# An antibody Fv against a site-specific integrase

Our target was a site-specific integrase from Gammaproteobacteria, possibly just one domain of it. The site was largely helical, with hydrophobic side chains lying among positively charged ones.

Target sequence: MASMFLNFVREFMTTRRYARRTIDTYEHWIRFYILYHGKKHPSQMAEPEVEAFLSYLSNQRNVAVKTQATALNALALFIPAYYSAPVILGNALS

Starting antibody Fv: VH: QVQLKQSGPGLVQPGGSLSITCTVSGFILEDSAIHWVRQSPGKGLEWLGVIYINEKNSYNTPFTSRLSINKDNSKSQVFFKMNSLQSNDTAIYYCARDSFSDDFTMNYWGQGTLVTVSA VL: DIQMTQSPVILSVSPGERVSFSCRASQSIYEDLHWYQQRTNGSPRLLIKYVSTLESGIPSRFSGSGSGTDFTLSINSVESEDIADYYCQQDLSTPYTFGAGTKLELK

Backbone model:
């Protein structure tokens, strides 16, 4: 299931002419998010899973705020509830 | 170069406990999930469980009550513990790496640990 | 749990022959099917991931095909180093499960 989802993401972004570096970057964060949650299918994950992952990046991995915003942007492409929540991202990162 | 090195063979009495340490090198443990698989003549290859990046576990149902997998990212070590062993638990036990950068597959395996439960 | 059934139990072939290994899943596993090789006294070695993608370092004589419930591993021209047991494995859902294996031996 995860492999089919990632193939869909890559094809979706390619068809919309995203730069290859952007596709690779988004795929990196989506893969990390999926493995962080035990390879749970993305369709079974929502806001709580995104918040837990972003808090992990902030608190355990010391990921820069700009990089965490990139991770959120990647996830928001396929989890639309978070695509307009930069304030929530800031609180989860602190 | 990626390596998973397992602690040496064990002899366990019936009802006893098994502890195996999987020490990893050539990659960052925190970036990976570590699976445990055993192999016996009676049941072949049998997936036992996994510890994920978030340190949560998933265990195969028959082992849920007696299996514990933990890790120490700073020591690059994963700890496998199983209790209440019986003769049908005699097997070779493996740890295996699963990384998000390697397409979510068990692509690197330890050398195996032979565990014998004496009757 | 998803059961993986491999056939035959043993394949005996001469060097240079084409050989195929069969794997069937008890329900659709889409493309979440992987093949492993295990030589005597060795650990399992990932050969093919996601049905048809060769793992790095695996010779091109190995190939995989299939979808859904029926999958095939093929060796176009068997070499003596290919003497081993071959296992299929699904990771669609936990518990991950393996087939019982097919032993490849040379005549």
């Amino acid at each position: 299931m995860a492999s089919m989802f990632l193939n869909f993401v890559r094809e979706f972004m390619t068809t919309r002419r995203y730069a290859r570096r952007t596709i690779d970057t988004y795929e990196h964060w989506i893969r990390f998010y999926i493995l962080y949650h035990g390879k749970k299918h993305p369709s079974q994950m929502a806001e709580p899973e995104v918040e837990a992952f972003l808090s992990y990046l902030s608190n355990q991995r010391n990921v820069a705020v700009k990089t965490q915003a990139t991770a959120l942007n990647a996830l928001a492409l396929f989890i639309p509830a978070y695509y307009s929540a930069p304030v929530i991202l800031g609180n989860a990162l602190s | 170069q990626v390596q998973l090195k397992q602690s040496g063979p064990g002899l366990v009495q019936p009802g006893g406990s098994l502890s195996i340490t999987c020490t990893v090198s050539g990659f960052i443990l925190e970036d990976s999930a570590i699976h445990w698989v055993r192999q016996s003549p009676g049941k072949g290859l049998e997936w036992l469980g996994v510890i994920y990046i978030n340190e949560k576990n998933s265990y195969n149902t028959p082992f849920t009550s007696r299996l514990s997998i933990n890790k120490d990212n700073s020591k690059s070590q994963v700890f496998f513990k199983m209790n209440s062993l019986q003769s049908n638990d005699t097997a070779i036990y493996y740890c295996a790496r699963d990384s998000f950068s390697d397409d979510f597959t068990m692509n690197y395996w330890g050398q195996g640990t032979l565990v014998t439960v004496s009757a | 749990d998803i059961q993986m059934t491999q056939s035959p139990v043993i394949l005996s072939v001469s060097p240079g022959e084409r050989v195929s290994f069969s794997c069937r899943a008890s329900q659709s596993i889409y493309e979440d099917l992987h093949w492993y090789q295990q030589r005597t006294n060795g650990s399992p070695r990932l050969l093919i991931k996601y049905v048809s993608t060769l793992e790095s370092g695996i010779p091109s004589r190995f190939s995989g095909s299939g979808s859904g419930t029926d999958f095939t591993l093929s060796i176009n021209s068997v070499e003596s180093e290919d003497i081993a047991d071959y296992y299929c494995q699904q990771d669609l859902s936990t518990p991950y499960t393996f087939g019982a294996g097919t032993k490849l031996e040379l005549k």

The structures were computed, and every verdict on binding here came from calculated interface scores rather than experiments. Numbering runs sequentially along each chain.

In the starting model, the heavy chain covered the target's Phe32, Leu35 and Tyr36 and set acidic residues against its Arg31, Lys39 and Arg61. The light chain met the target's N-terminus. A script made each variant from the best design so far, the incumbent.

## The N-terminus and Lys39

Let's begin with light-chain L92D, which underperformed the starting design in silico. Leu92, in CDR-L3, had packed against the target's Met1. A carboxylate is a poor partner for a methionine side chain, but the variant could not be placed with confidence, so that explanation remained a guess.

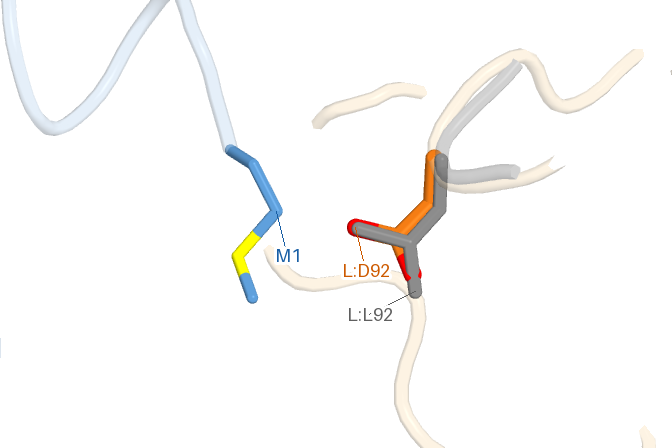
Light-chain L92D near the target's Met1, with the old side chain in gray, the new one in orange and target residues in blue, as in all the close-ups. In every panel, a dashed line is a polar contact in that particular model; only those that persist from model to model count as bonds in the text.

Heavy-chain D98E + light-chain L92Y scored above the starting design and became the incumbent. In CDR-H3, Glu98 kept the aspartate's salt bridge to the target's Lys39, and its longer side chain also packed against that lysine and Leu35. Light-chain Tyr92 only grazed Met1, and heavy-chain Phe104 lost a backbone hydrogen bond to Lys39. The glutamate looked the likelier contributor, though this variant could not separate the swaps.

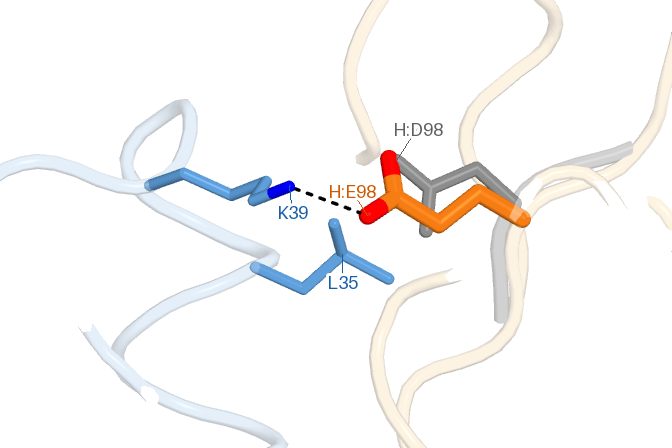
Heavy-chain D98E with the target's Leu35 and Lys39.

## The helix around Phe32 and Leu35

With heavy-chain I53E + F100M, the design scored level with the incumbent, which stayed. Ile53, in CDR-H2, had rested on the target's Phe32, Leu35, Tyr36 and Tyr56, and Phe100, in CDR-H3, on His28, Arg31, Phe32 and Leu35. Now the antibody sat differently: Glu53 hydrogen-bonded to the backbone of Met1, Ser3 and Met4, while Met100 lay against Ala2, Ile34 and Lys39. So the tie did not show that the original pose tolerated these swaps.

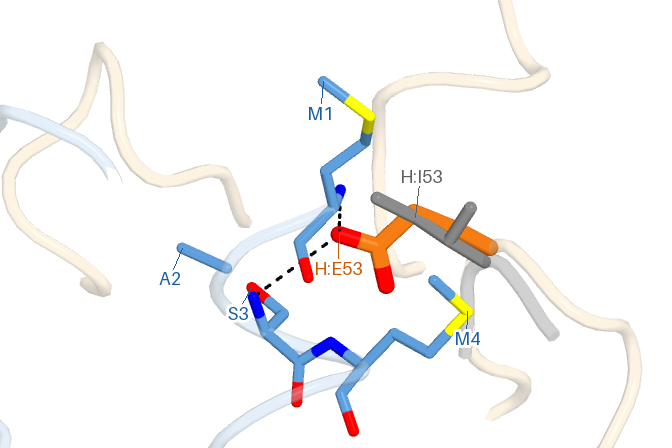
Heavy-chain I53E with the target's Met1, Ala2, Ser3 and Met4, the old binder laid onto the new pose.

Heavy-chain I53F underperformed by a wide margin in silico, and no reliable pose emerged. Phenylalanine is hydrophobic too, so shape was the likely problem: a rigid ring may not have fitted where the branched isoleucine nestled among the target's aromatics and Leu35.

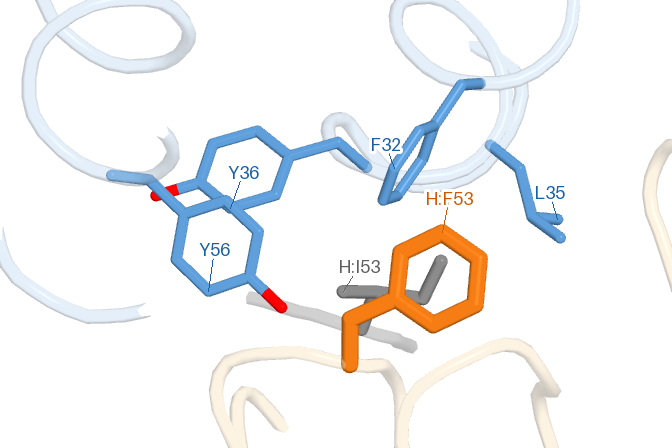
Heavy-chain I53F with the target's Phe32, Leu35, Tyr36 and Tyr56.

Next came heavy-chain E98M + F100N, which scored far below the incumbent. It removed both the charge facing the target's Lys39 and the ring covering Phe32 and Leu35. Either loss could have mattered, and the modelled complex was too uncertain to say more.

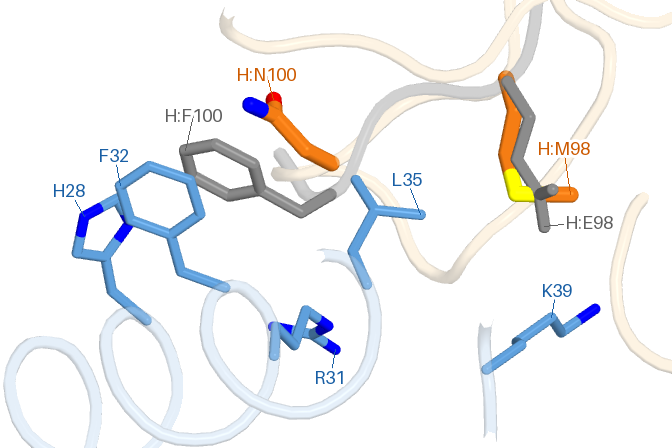
Heavy-chain E98M + F100N with the target's His28, Arg31, Phe32, Leu35 and Lys39.

Heavy-chain F100W alone underperformed in silico. Tryptophan packed on the same target residues as phenylalanine, with a backbone hydrogen bond to Arg31. The contacts did not explain the drop, though the larger indole may have fitted less comfortably.

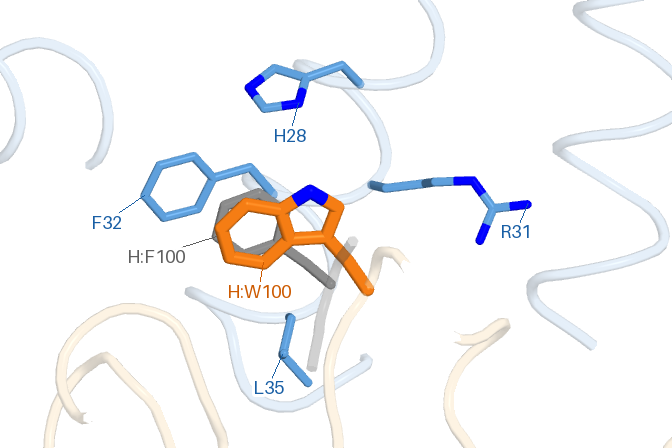
Heavy-chain F100W with the target's His28, Arg31, Phe32 and Leu35.

Farther along CDR-H3, heavy-chain F104S scored below the incumbent. Phe104 had packed against the target's Ala2, Arg31, Ile34, Leu35 and Lys39, whereas serine made no lasting contact. Hydrogen bonds shifted elsewhere, and heavy-chain Ala33 and Glu98 lost their packing on Leu35 and Lys39, respectively. The ring had apparently both filled space and steadied its neighbours.

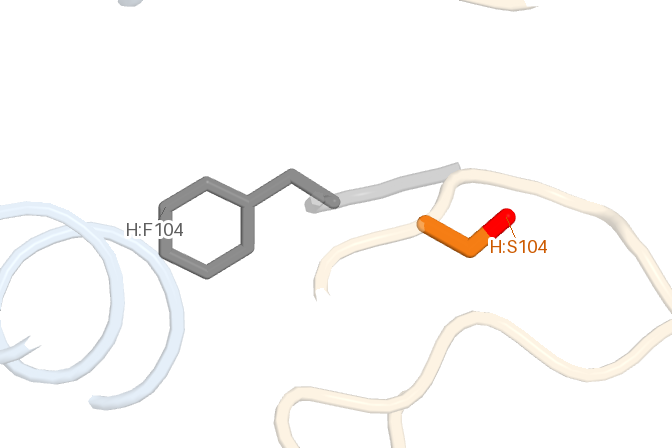
Heavy-chain F104S, the old binder laid onto the new pose, with no target residue close enough to draw.

## The helix end and the loop beyond

Heavy-chain N54Y + light-chain Y96Q scored far below the incumbent, with no trustworthy placement. Asn54, in CDR-H2, had packed on the target's Tyr36 and hydrogen-bonded to its backbone, while Tyr96, in CDR-L3, had hydrogen-bonded to Lys39. Such bonds depend on reach and direction, and both swaps changed those, so neither could be singled out.

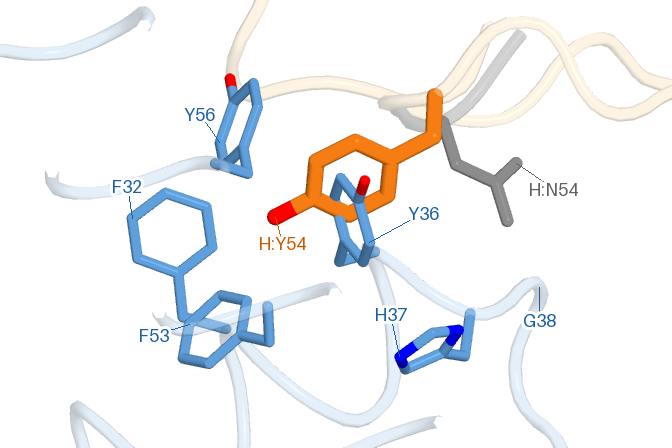
Heavy-chain N54Y, laid onto the earlier design's pose, with the target's Phe32, Tyr36, His37, Gly38, Phe53 and Tyr56.

Heavy-chain E98N also underperformed heavily in silico. Shorter and neutral, asparagine lost the salt bridge and hardly reached the target's Leu35 or Lys39. Heavy-chain Phe104 regained its backbone hydrogen bond to Lys39, evidently too little to compensate. Charge, length or both seemed to matter at position 98.

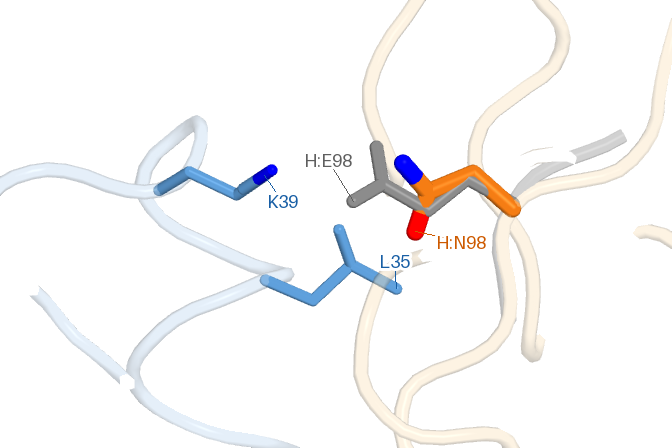
Heavy-chain E98N with the target's Leu35 and Lys39.

Heavy-chain Y52W, in CDR-H2, scored far above the incumbent and replaced it. Tyrosine had packed on the target's Gly38 and hydrogen-bonded to its backbone. Tryptophan gave up that bond but spread across Leu35, Gly38 and Lys39. Glycine has no side chain, so it plausibly left room for a broad ring to lie flat. The added packing seemed to outweigh even the further loss of heavy-chain Glu30's hydrogen bond to the target's Tyr56.

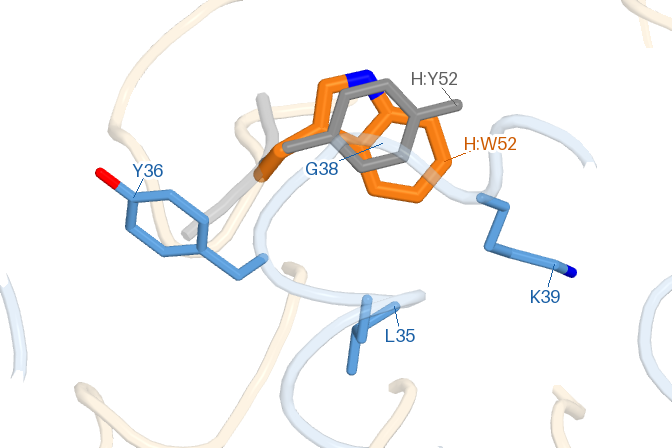
Heavy-chain Y52W with the target's Leu35, Tyr36, Gly38 and Lys39.

## The Arg31 side and Ser3

Against this incumbent, heavy-chain N54L + F100V underperformed badly in silico. Leu54 still touched the target's Tyr36, but the hydrogen bonds were gone. Val100 reached His28 and Phe32 while falling short of Arg31 and Leu35. Heavy-chain Glu30 also let go of Arg61, and heavy-chain Ala33 of Leu35, suggesting that the pair had loosened the wider interface.

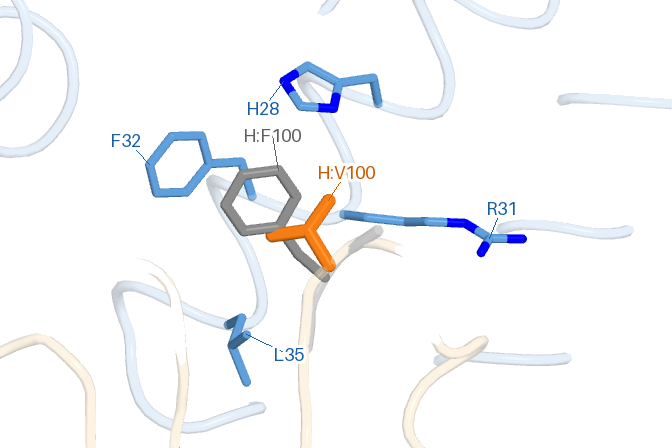
Heavy-chain F100V with the target's His28, Arg31, Phe32 and Leu35.

Heavy-chain F100P + D103E scored below the incumbent. Proline packed on the target's Arg31, Phe32 and Leu35, with a backbone hydrogen bond to Arg31, but missed His28. Glu103 merely brushed Arg31, where aspartate had formed a salt bridge, so keeping the charge had not kept the pairing. New contacts from heavy-chain Glu30 and Asp31 apparently did not cover the losses.

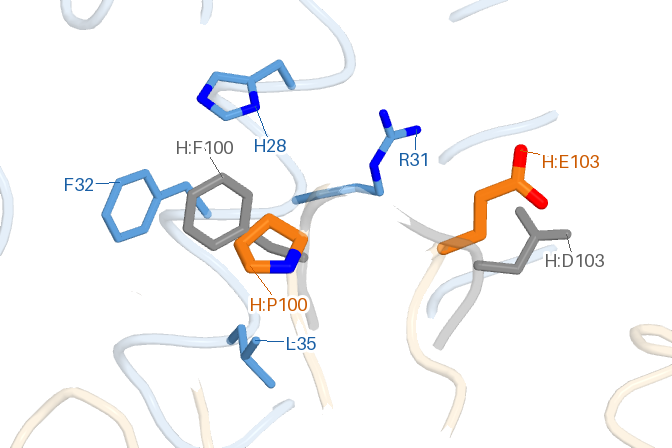
Heavy-chain F100P + D103E with the target's His28, Arg31, Phe32 and Leu35.

In CDR-L2, light-chain Y50L scored about the same as the incumbent and was not kept. Leucine packed on the target's Ser3 as tyrosine had, suggesting that this small contact needed no aromatic ring.

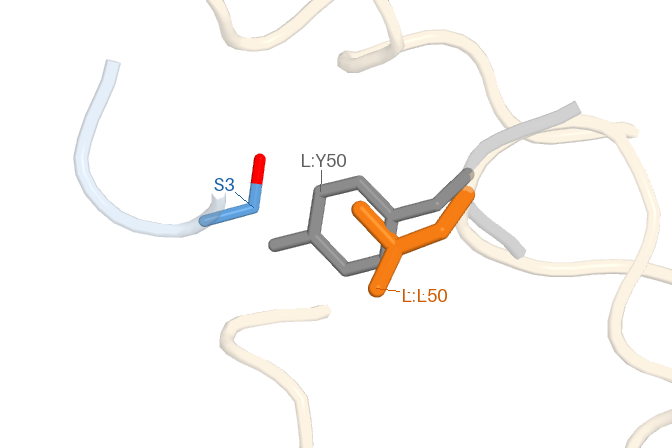
Light-chain Y50L with the target's Ser3.

Heavy-chain F100Y likewise left the score essentially unchanged, and phenylalanine stayed. Tyrosine covered the same stretch of target, His28, Arg31, Phe32 and Leu35. The shared ring seemed to do the work, with the hydroxyl simply tolerated.

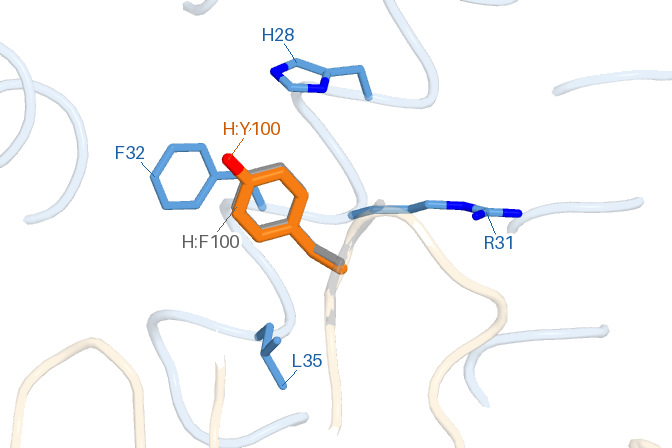
Heavy-chain F100Y with the target's His28, Arg31, Phe32 and Leu35.

Light-chain Y50P matched the incumbent in silico without displacing it. Proline kept no steady hold on the target, so the packing on Ser3 had probably contributed little.

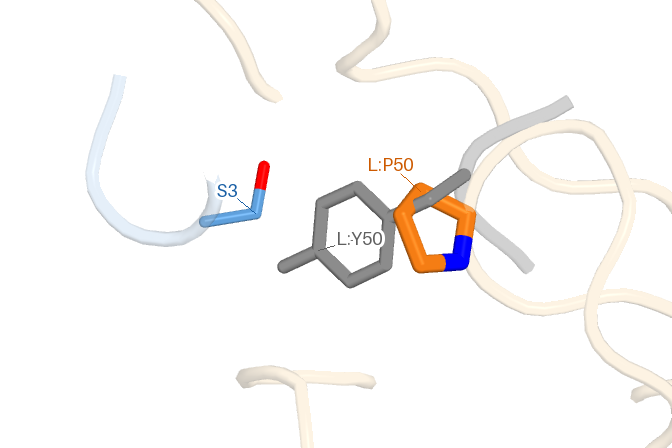
Light-chain Y50P with the target's Ser3.

## CDR-H3 and its neighbours

Heavy-chain E98D, restoring the original residue, scored far below the incumbent. Aspartate kept the salt bridge to the target's Lys39, and heavy-chain Phe104 recovered its backbone bond there, but position 98 no longer packed on Leu35 or Lys39. The lysine also lost its salt bridge with light-chain Asp91 and its hydrogen bond with light-chain Tyr96, while heavy-chain Ala33 left Leu35. Charge alone was not enough: glutamate's extra methylene seemed to position the lysine for its other partners.

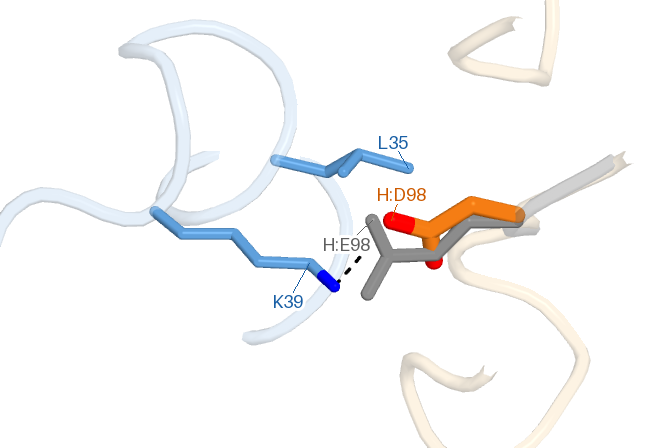
Heavy-chain E98D with the target's Leu35 and Lys39.

Next door, heavy-chain S99T outperformed the incumbent in silico and was carried forward. Both serine and threonine only skimmed the target's Leu35, so local contacts did not explain the gain. Over in CDR-H1, heavy-chain Glu30 gained a hydrogen bond to Tyr56 and a backbone hydrogen bond to Arg61. Perhaps the branched threonine steadied CDR-H3 and subtly adjusted how the antibody sat.

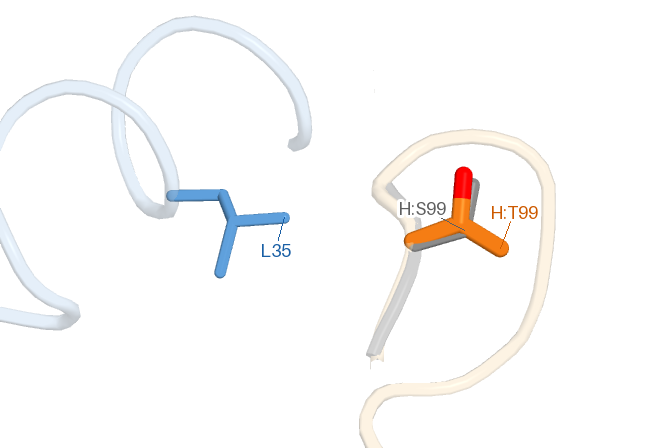
Heavy-chain S99T with the target's Leu35.

Heavy-chain F100P + light-chain D32E scored far below that new incumbent. Proline again missed the target's His28, while Glu32, in CDR-L1, kept the aspartate's hydrogen bonds to Ser3 and the Met1 backbone. Heavy-chain Glu30 lost its newly gained bonds, and light-chain Tyr30 came off Met4. Proline was a reasonable suspect, but it was never tested alone.

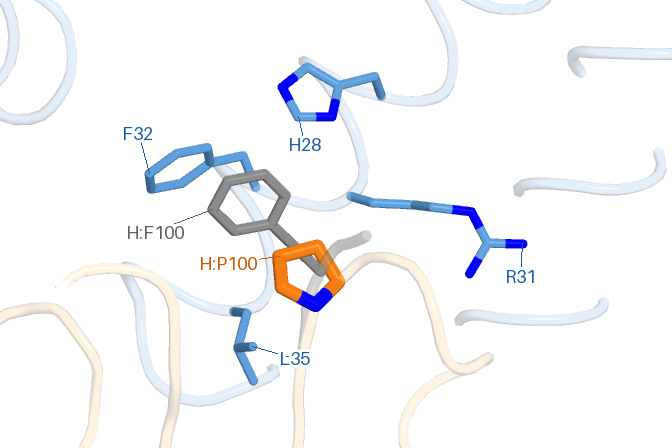
Heavy-chain F100P with the target's His28, Arg31, Phe32 and Leu35.

## The interface as a whole

The best design carried heavy-chain Y52W + D98E + S99T and light-chain L92Y. It scored far above the start, with a confidently predicted interface.

Final sequences: VH: QVQLKQSGPGLVQPGGSLSITCTVSGFILEDSAIHWVRQSPGKGLEWLGVIWINEKNSYNTPFTSRLSINKDNSKSQVFFKMNSLQSNDTAIYYCARETFSDDFTMNYWGQGTLVTVSA VL: DIQMTQSPVILSVSPGERVSFSCRASQSIYEDLHWYQQRTNGSPRLLIKYVSTLESGIPSRFSGSGSGTDFTLSINSVESEDIADYYCQQDYSTPYTFGAGTKLELK

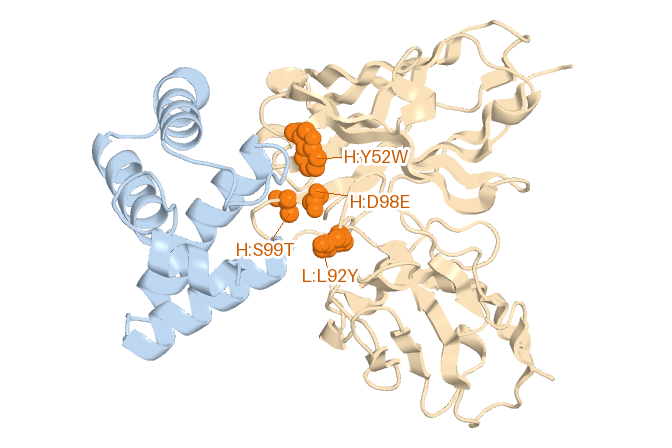
The final complex, with the target pale blue, the binder pale orange and side chains that differ from the start as orange spheres.

So what did this target want? The predictions favored hydrophobic cover around its Leu35, with a shape suited to each heavy-chain position: tryptophan at 52 over Gly38, isoleucine at 53, phenylalanine or tyrosine at 100, and phenylalanine at 104. Threonine was preferred to serine at 99, probably for indirect reasons.

They also favored acids that could reach the target's basic residues, above all heavy-chain Glu98 at Lys39, supported by light-chain Asp91 and Tyr96. Heavy-chain Asp103 met Arg31, heavy-chain Glu30 and Asp31 met Arg61, and heavy-chain Asn54 held the Tyr36 backbone, though none of these supporting residues was tested alone. Light-chain position 50 appeared permissive.

The predictions argued against a shorter or neutral residue at heavy-chain 98, phenylalanine at 53, tryptophan at 100 and serine at 104, and against aspartate at light-chain 92. More tentatively, since these swaps came only in pairs, they discouraged small residues at heavy-chain 100 and replacing heavy-chain Asn54.